Designing a nanobody against a DUF5076 domain-containing protein

The target is a DUF5076 domain-containing protein from Nitrobacteraceae: MSIFKGTRSIDGVRVTVDGQPLDHVLHIRTYGSGFFEWSYEGDEPMQLSLAILNEYYGDQQKALSMTERFMKEIVANFDNDWVMTSEDIRTALLQMHPISTDASVR

The starting nanobody, numbered sequentially along its chain: QVQLVESGGGLVQAGGSLRLSCAASGFTFSKGLMAWYRQAPGKQRELVAAILPDGITGYADFVKGRFTISRGNAKNTVYLQMNSLSVEDTAVYYCATYLRMRGWSYLEYWGQGTQVTVSS

All structures and binding outcomes here are computer predictions, not measurements.

Round 1. L33N and Y106K: a far worse predicted binder than the starting design, which remains the baseline. In the binder's CDR3 loop, Y106 packs against target V83 and hydrogen-bonds to target D88, while L33 in CDR1 only grazes the target. Losing the ring may be the greater cost, but the variant cannot be placed reliably.

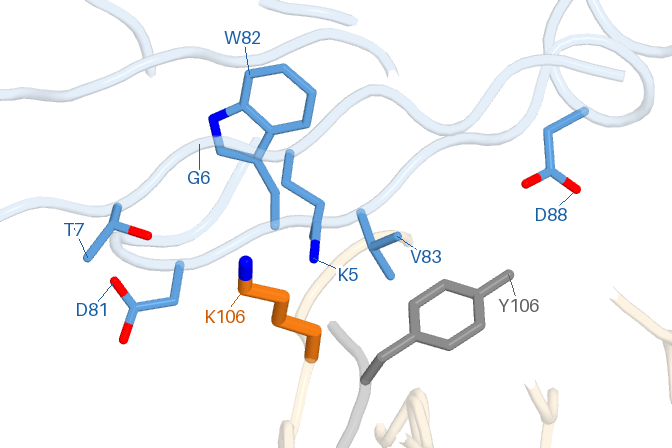
Y106K near target V83 and D88, with the old side chain gray, the new one orange and target residues blue. Here and below, any dashes link polar atoms that lie close in one sampled model; some don't hold up in repeat predictions, and the text doesn't count them.

Round 2. In terms of predicted binding, Y98P with R102S is a large step backward. Both sit in CDR3, where Y98 rests on target V83 and R102 brushes target D79. No convincing complex emerges, perhaps because proline removes the aromatic ring and constrains the loop's base.

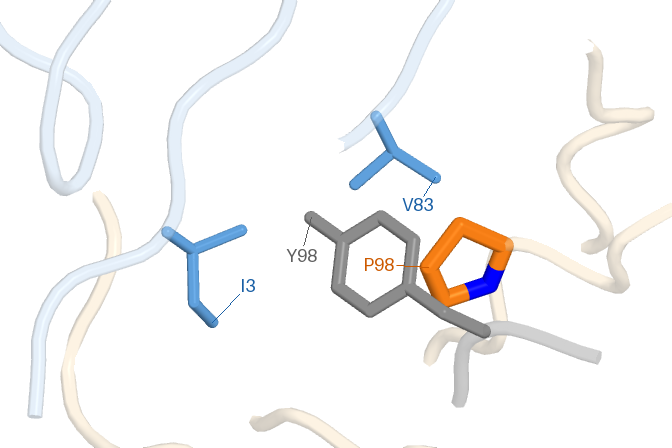
Y98P with target I3 and V83.

Round 3. The I51G, R102K, Y106R variant is predicted to bind less strongly. Binder R106 forms a salt bridge with target D88 and a backbone hydrogen bond with V83, but binder W104 loses its own bond to V83 and its packing against target F78. That shift may outweigh the gains, though the other two mutations could contribute.

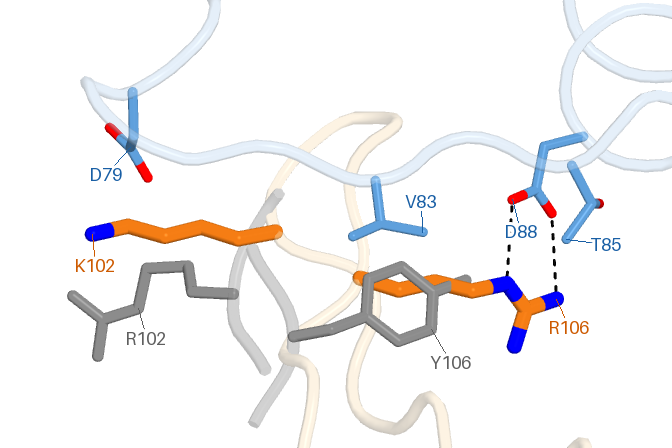
Y106R and R102K with target D79, V83 and D88.

Round 4. G58W, Y106M and E108D are together modelled as strongly affinity-reducing. They add bulk in CDR2 beside target M1, remove the ring on target V83 and shorten the acid that pairs with target K5. Without a dependable structure, these effects are hard to separate.

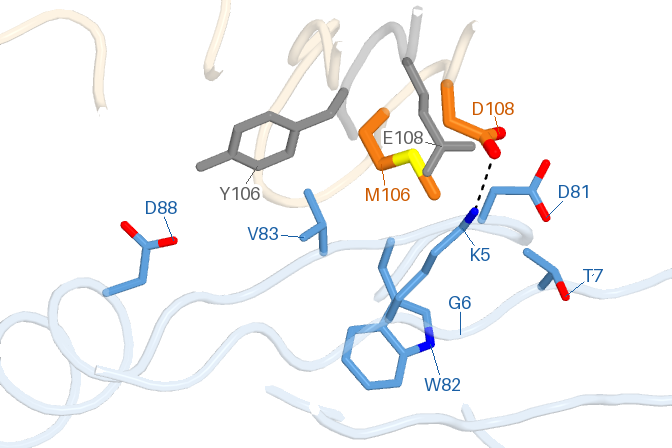
Y106M and E108D with target K5, V83 and D88.

Round 5. A50L, I56P and W104Y: a better predicted binder, and the new baseline. In CDR2, L50 packs against target M1 and I3, which alanine scarcely reaches, while P56 gives up contact with target E87. Binder Y104 keeps tryptophan's contacts with target I74, F78, M84 and D88, and its backbone bond to V83. The added hydrophobic packing at 50 is a plausible, unproven explanation.

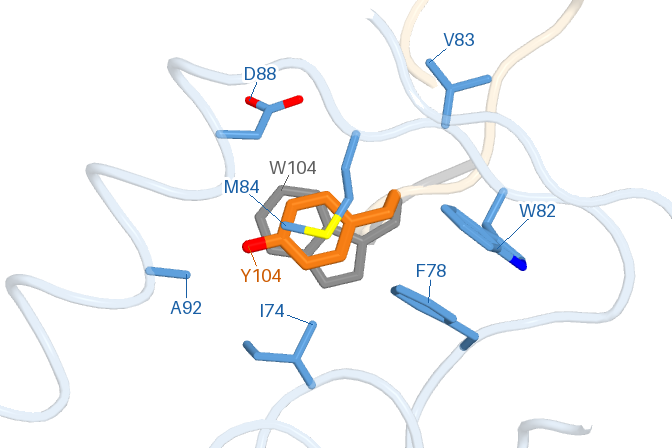
W104Y with target I74, F78, V83, M84 and D88.

Round 6. For predicted binding, L52Y, Y104W and E108D are a major setback from the baseline. Binder L52, in CDR2, lies against target M1 and E87, and E108 pairs with target K5. The variant's placement is uncertain, but tryptophan fits at 104 in the starting design, so suspicion leans toward the other two mutations.

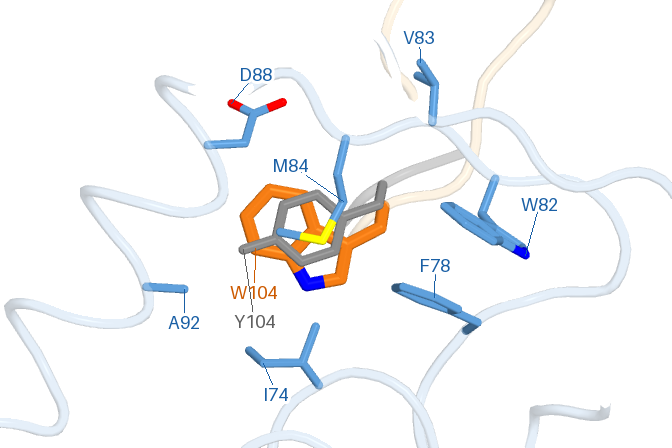
Y104W with target I74, F78 and M84.

Round 7. The G103R, Y106F variant is expected to bind less strongly. Binder R103 reaches target N77 and hydrogen-bonds to its backbone, where glycine has no lasting contact. Binder F106 keeps target V83 and adds K5, D81 and W82. These extra contacts do not explain the decline.

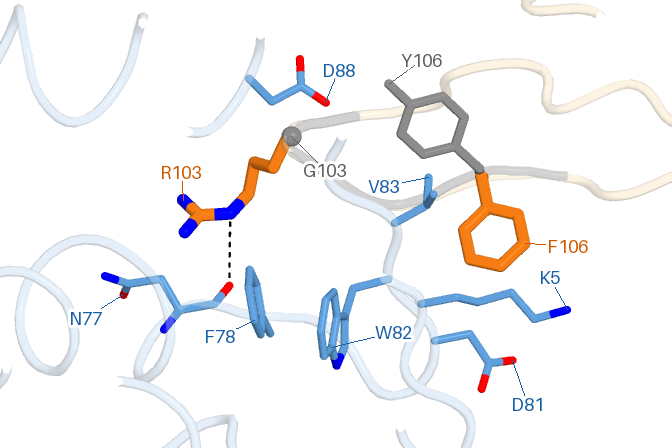
Y106F and G103R with target K5, N77, D81, W82 and V83.

Round 8. The computed verdict on T57I with Y98F is strongly affinity-reducing. Binder position 57, in CDR2, skims target M1 either way. The baseline's Y98 packs against target I3 and V83, but F98 keeps only I3, and binder R45 loses its backbone hydrogen bond to target Q20. The tyrosine hydroxyl may help seat the binder, although T57I could share the blame.

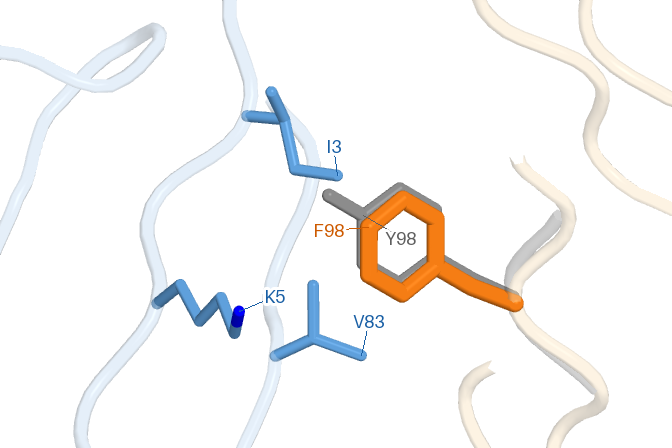
Y98F with target I3, K5 and V83.

Round 9. L50A, Y104W and E108D: a much worse binder in the model. Binder W104 and D108 preserve their predecessors' contacts, but A50 hardly reaches target M1 and I3. Binder Y98 also leaves I3, and R45 loses its bond to target Q20. This fits the idea that leucine at 50 supplies useful packing.

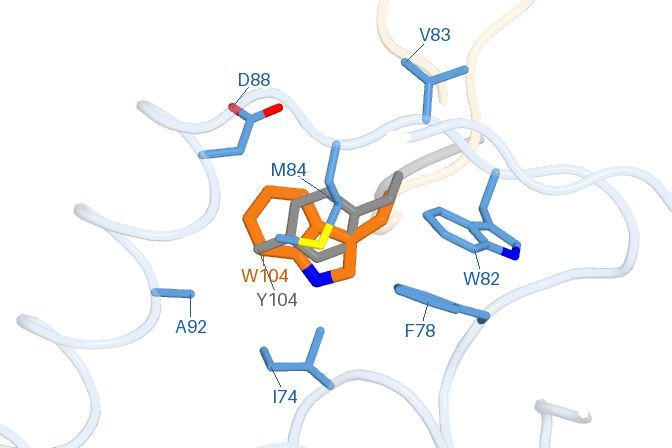
Y104W with target I74, F78, M84 and D88.

Round 10. In terms of predicted binding, G103R, S105V and Y106F are an improvement, and all three join the baseline. Binder V105 trades serine's hydrogen bond to target D79 for packing, and binder R102 gains a salt bridge to that aspartate. F106 stays on target V83, though binder Y98 leaves it. Only S105V separates this variant from round 7, so valine makes the difference in this setting, possibly by freeing D79 to pair with arginine.

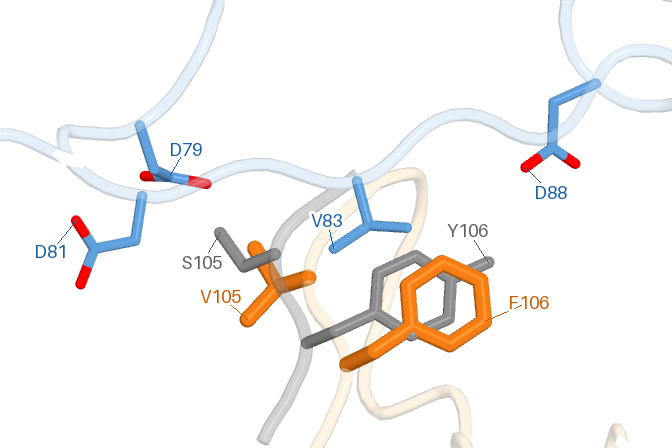
Y106F and S105V with target D79 and V83.

Round 11. The T57I, R100H, E108F variant is predicted to bind far less strongly. It replaces two charged CDR3 residues: R100, which pairs with target D88, and E108, which pairs with target K5. Phenylalanine is neutral and histidine mostly so, which may be why no reliable complex appears.

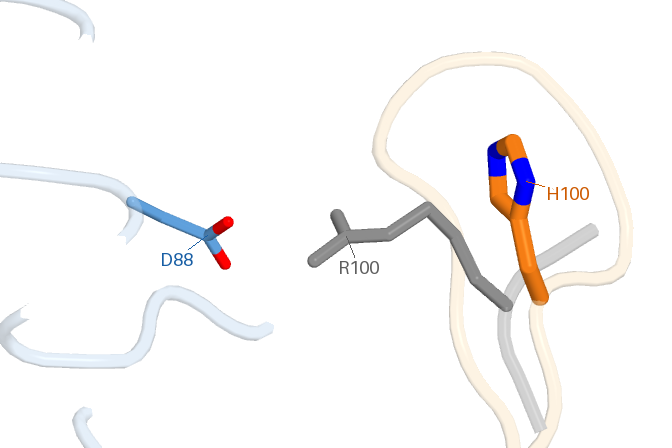
R100H with target D88, the variant overlaid on the baseline's pose.

Round 12. L52Y, R100W and Y104R are computed to be sharply affinity-reducing. They enlarge the side chain beside target M1, remove a positive partner for target D88 and introduce charge where tyrosine meets hydrophobic target I74, F78 and M84. Any of these could hurt, and the new arrangement is unresolved.

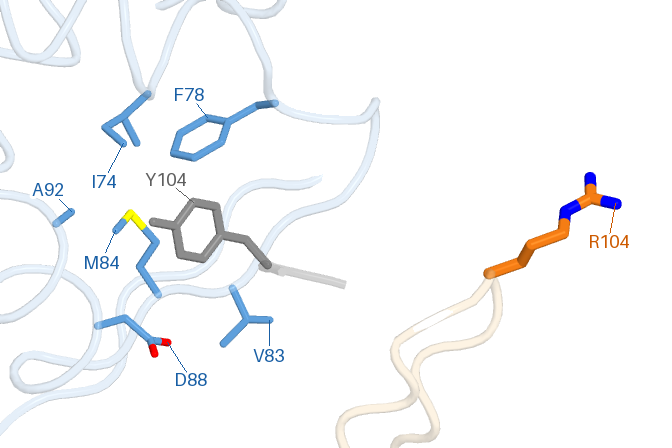
Y104R with target I74, F78 and M84, the variant overlaid on the baseline's pose.

Round 13. G58D, R102K and F106Y: a far worse predicted binder. Binder D58 hydrogen-bonds to the backbone of target M1, K102 keeps the bridge to target D79, and Y106 bonds to target D88. However, binder L50 loses target S2 and binder L52 loses target E87, suggesting that a side chain at 58 displaces its CDR2 neighbours.

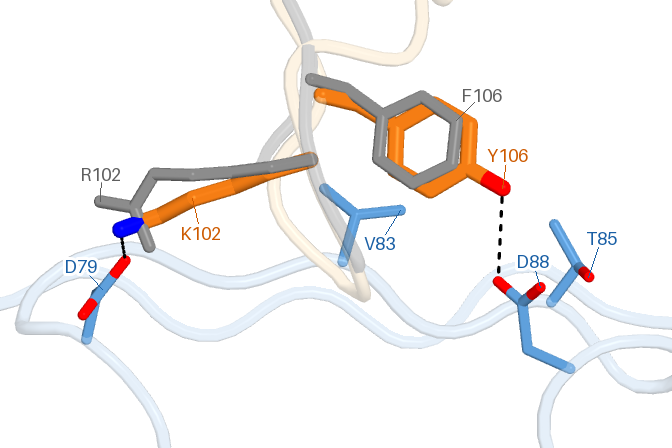
F106Y and R102K with target D79, V83 and D88.

Round 14. For modelled binding, L50W with R102H is a long step backward. Binder W50 keeps leucine's contacts and adds a hydrogen bond to target D18, but framework residues R45 and L47 lose their backbone bonds to target Q20 and D18. Binder H102 also drops the salt bridge to target D79. Both crowding and lost charge may contribute.

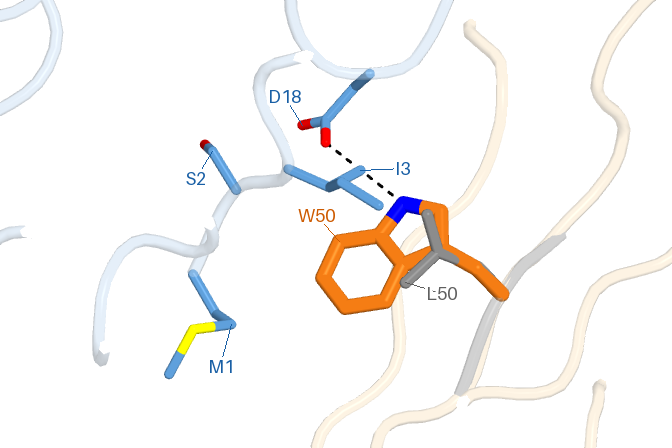
L50W with target M1, S2, I3 and D18, the old binder overlaid on the new pose.

Round 15. The G58V, R100H, E108D variant is expected to bind much more weakly. It adds a branched side chain next to target M1 and alters the salt-bridge partners of target D88 and K5. Poorer charge pairing is a possible cause, but there is no trustworthy structure to check.

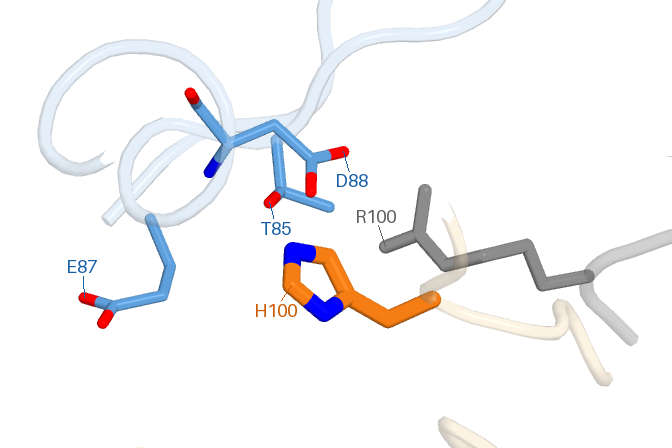
R100H with target T85, E87 and D88, the variant overlaid on the baseline's pose.

Round 16. The prediction for I51M with Y59H is affinity-enhancing, and both enter the baseline. Neither CDR2 position touches the target consistently, before or after. Binder E108 gains packing against target K5, so the effect may be indirect, but the contacts explain little.

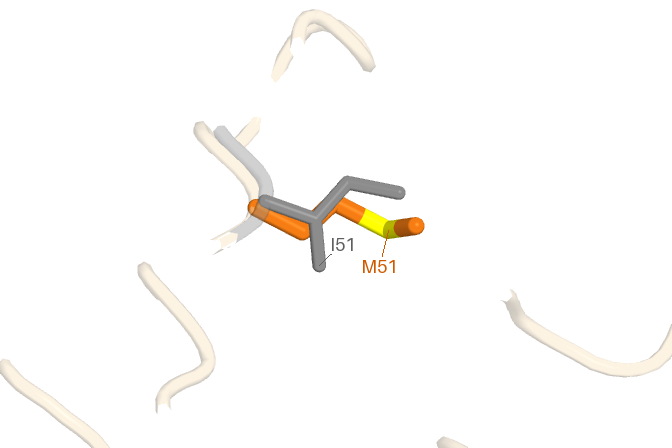
I51M, with no target residue close enough to draw.

Round 17. L50T, Y104K and F106Y: a much worse predicted binder. Threonine offers less hydrophobic surface to target M1 and I3, lysine brings charge toward target I74, F78 and M84, and tyrosine adds a hydroxyl to the ring on target V83. The added polarity may suit these patches poorly, though the variant's position is uncertain.

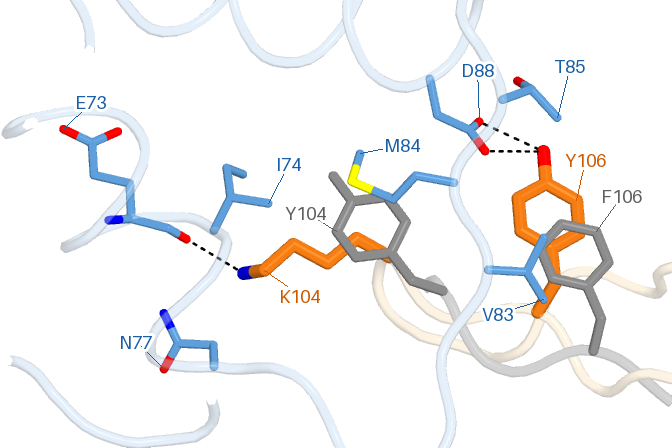
Y104K and F106Y with target I74, V83, M84 and D88.

Round 18. In terms of computed binding, L52T, G58P and R102I are a step backward. Binder T52 loses leucine's packing against target M1 and E87, P58 makes no lasting contact, and I102 cannot pair with target D79. New packing between binder T57 and target M1 apparently fails to compensate.

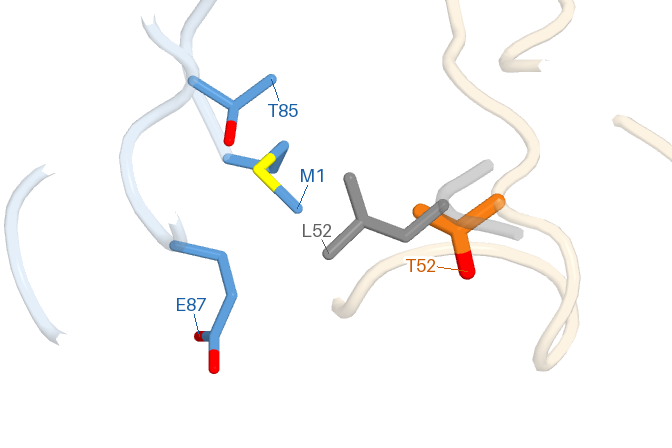
L52T with target M1, T85 and E87.

Round 19. The L50F, Y104I variant is predicted to bind far less strongly. Both replacements are hydrophobic, yet no credible complex forms. Shape may matter: phenylalanine could crowd target M1 and I3, while isoleucine may not span target I74, F78 and M84 as a ring does.

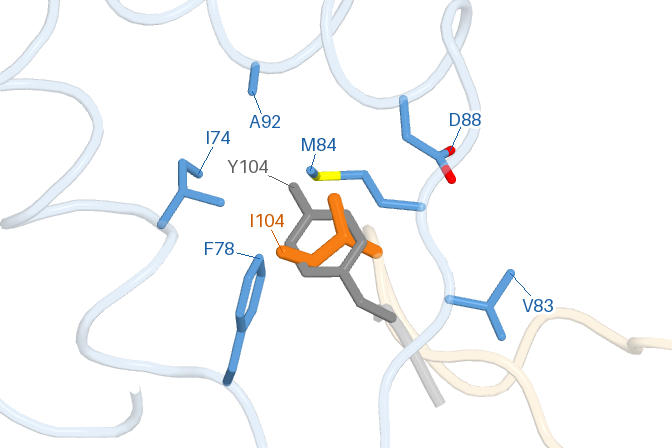
Y104I with target I74, F78 and M84.

The best design is the baseline from round 16, carrying A50L, I51M, I56P, Y59H, G103R, W104Y, S105V and Y106F. It is predicted to bind far better than the start, with a confidently modelled interface.

Its sequence: QVQLVESGGGLVQAGGSLRLSCAASGFTFSKGLMAWYRQAPGKQRELVALMLPDGPTGHADFVKGRFTISRGNAKNTVYLQMNSLSVEDTAVYYCATYLRMRRYVFLEYWGQGTQVTVSS

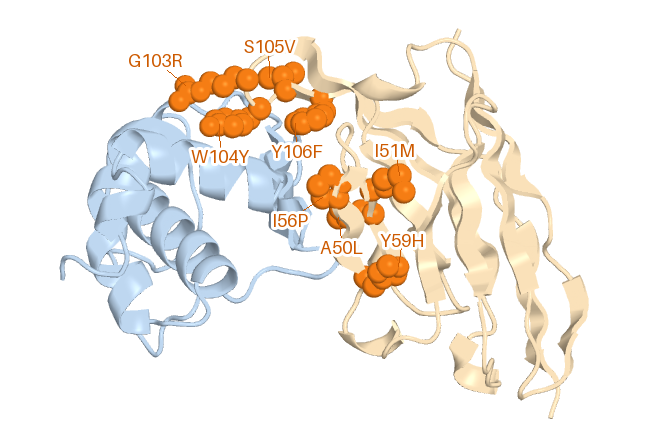
The final complex, with the target pale blue, the binder pale orange and side chains that differ from the start as orange spheres.

So what does this target want? In CDR3, the predictions favor aromatic side chains on its hydrophobic surface: Y98 against target I3, Y104 against target I74, F78 and M84, and F106 against target V83. Tryptophan makes the same contacts at 104. Complementary charges surround these rings, with binder R100, R102 and E108 pairing with target D88, D79 and K5, respectively. Valine at 105 has the clearest individual support, in the company of R103 and F106.

In CDR2, the predictions favor medium-sized hydrophobic residues, L50 and L52, against the target's N-terminus, with glycine left at 58. They also favor preserving the backbone hydrogen bonds from framework R45 and L47 to target Q20 and D18.

They disfavor shrinking or enlarging those leucines, replacing Y98, removing the rings at 104 or 106, and altering the salt-bridging residues, although each warning rests on mutations made in combination. Extra contacts alone are a poor guide, since several variants gain a hydrogen bond and still fall in predicted binding.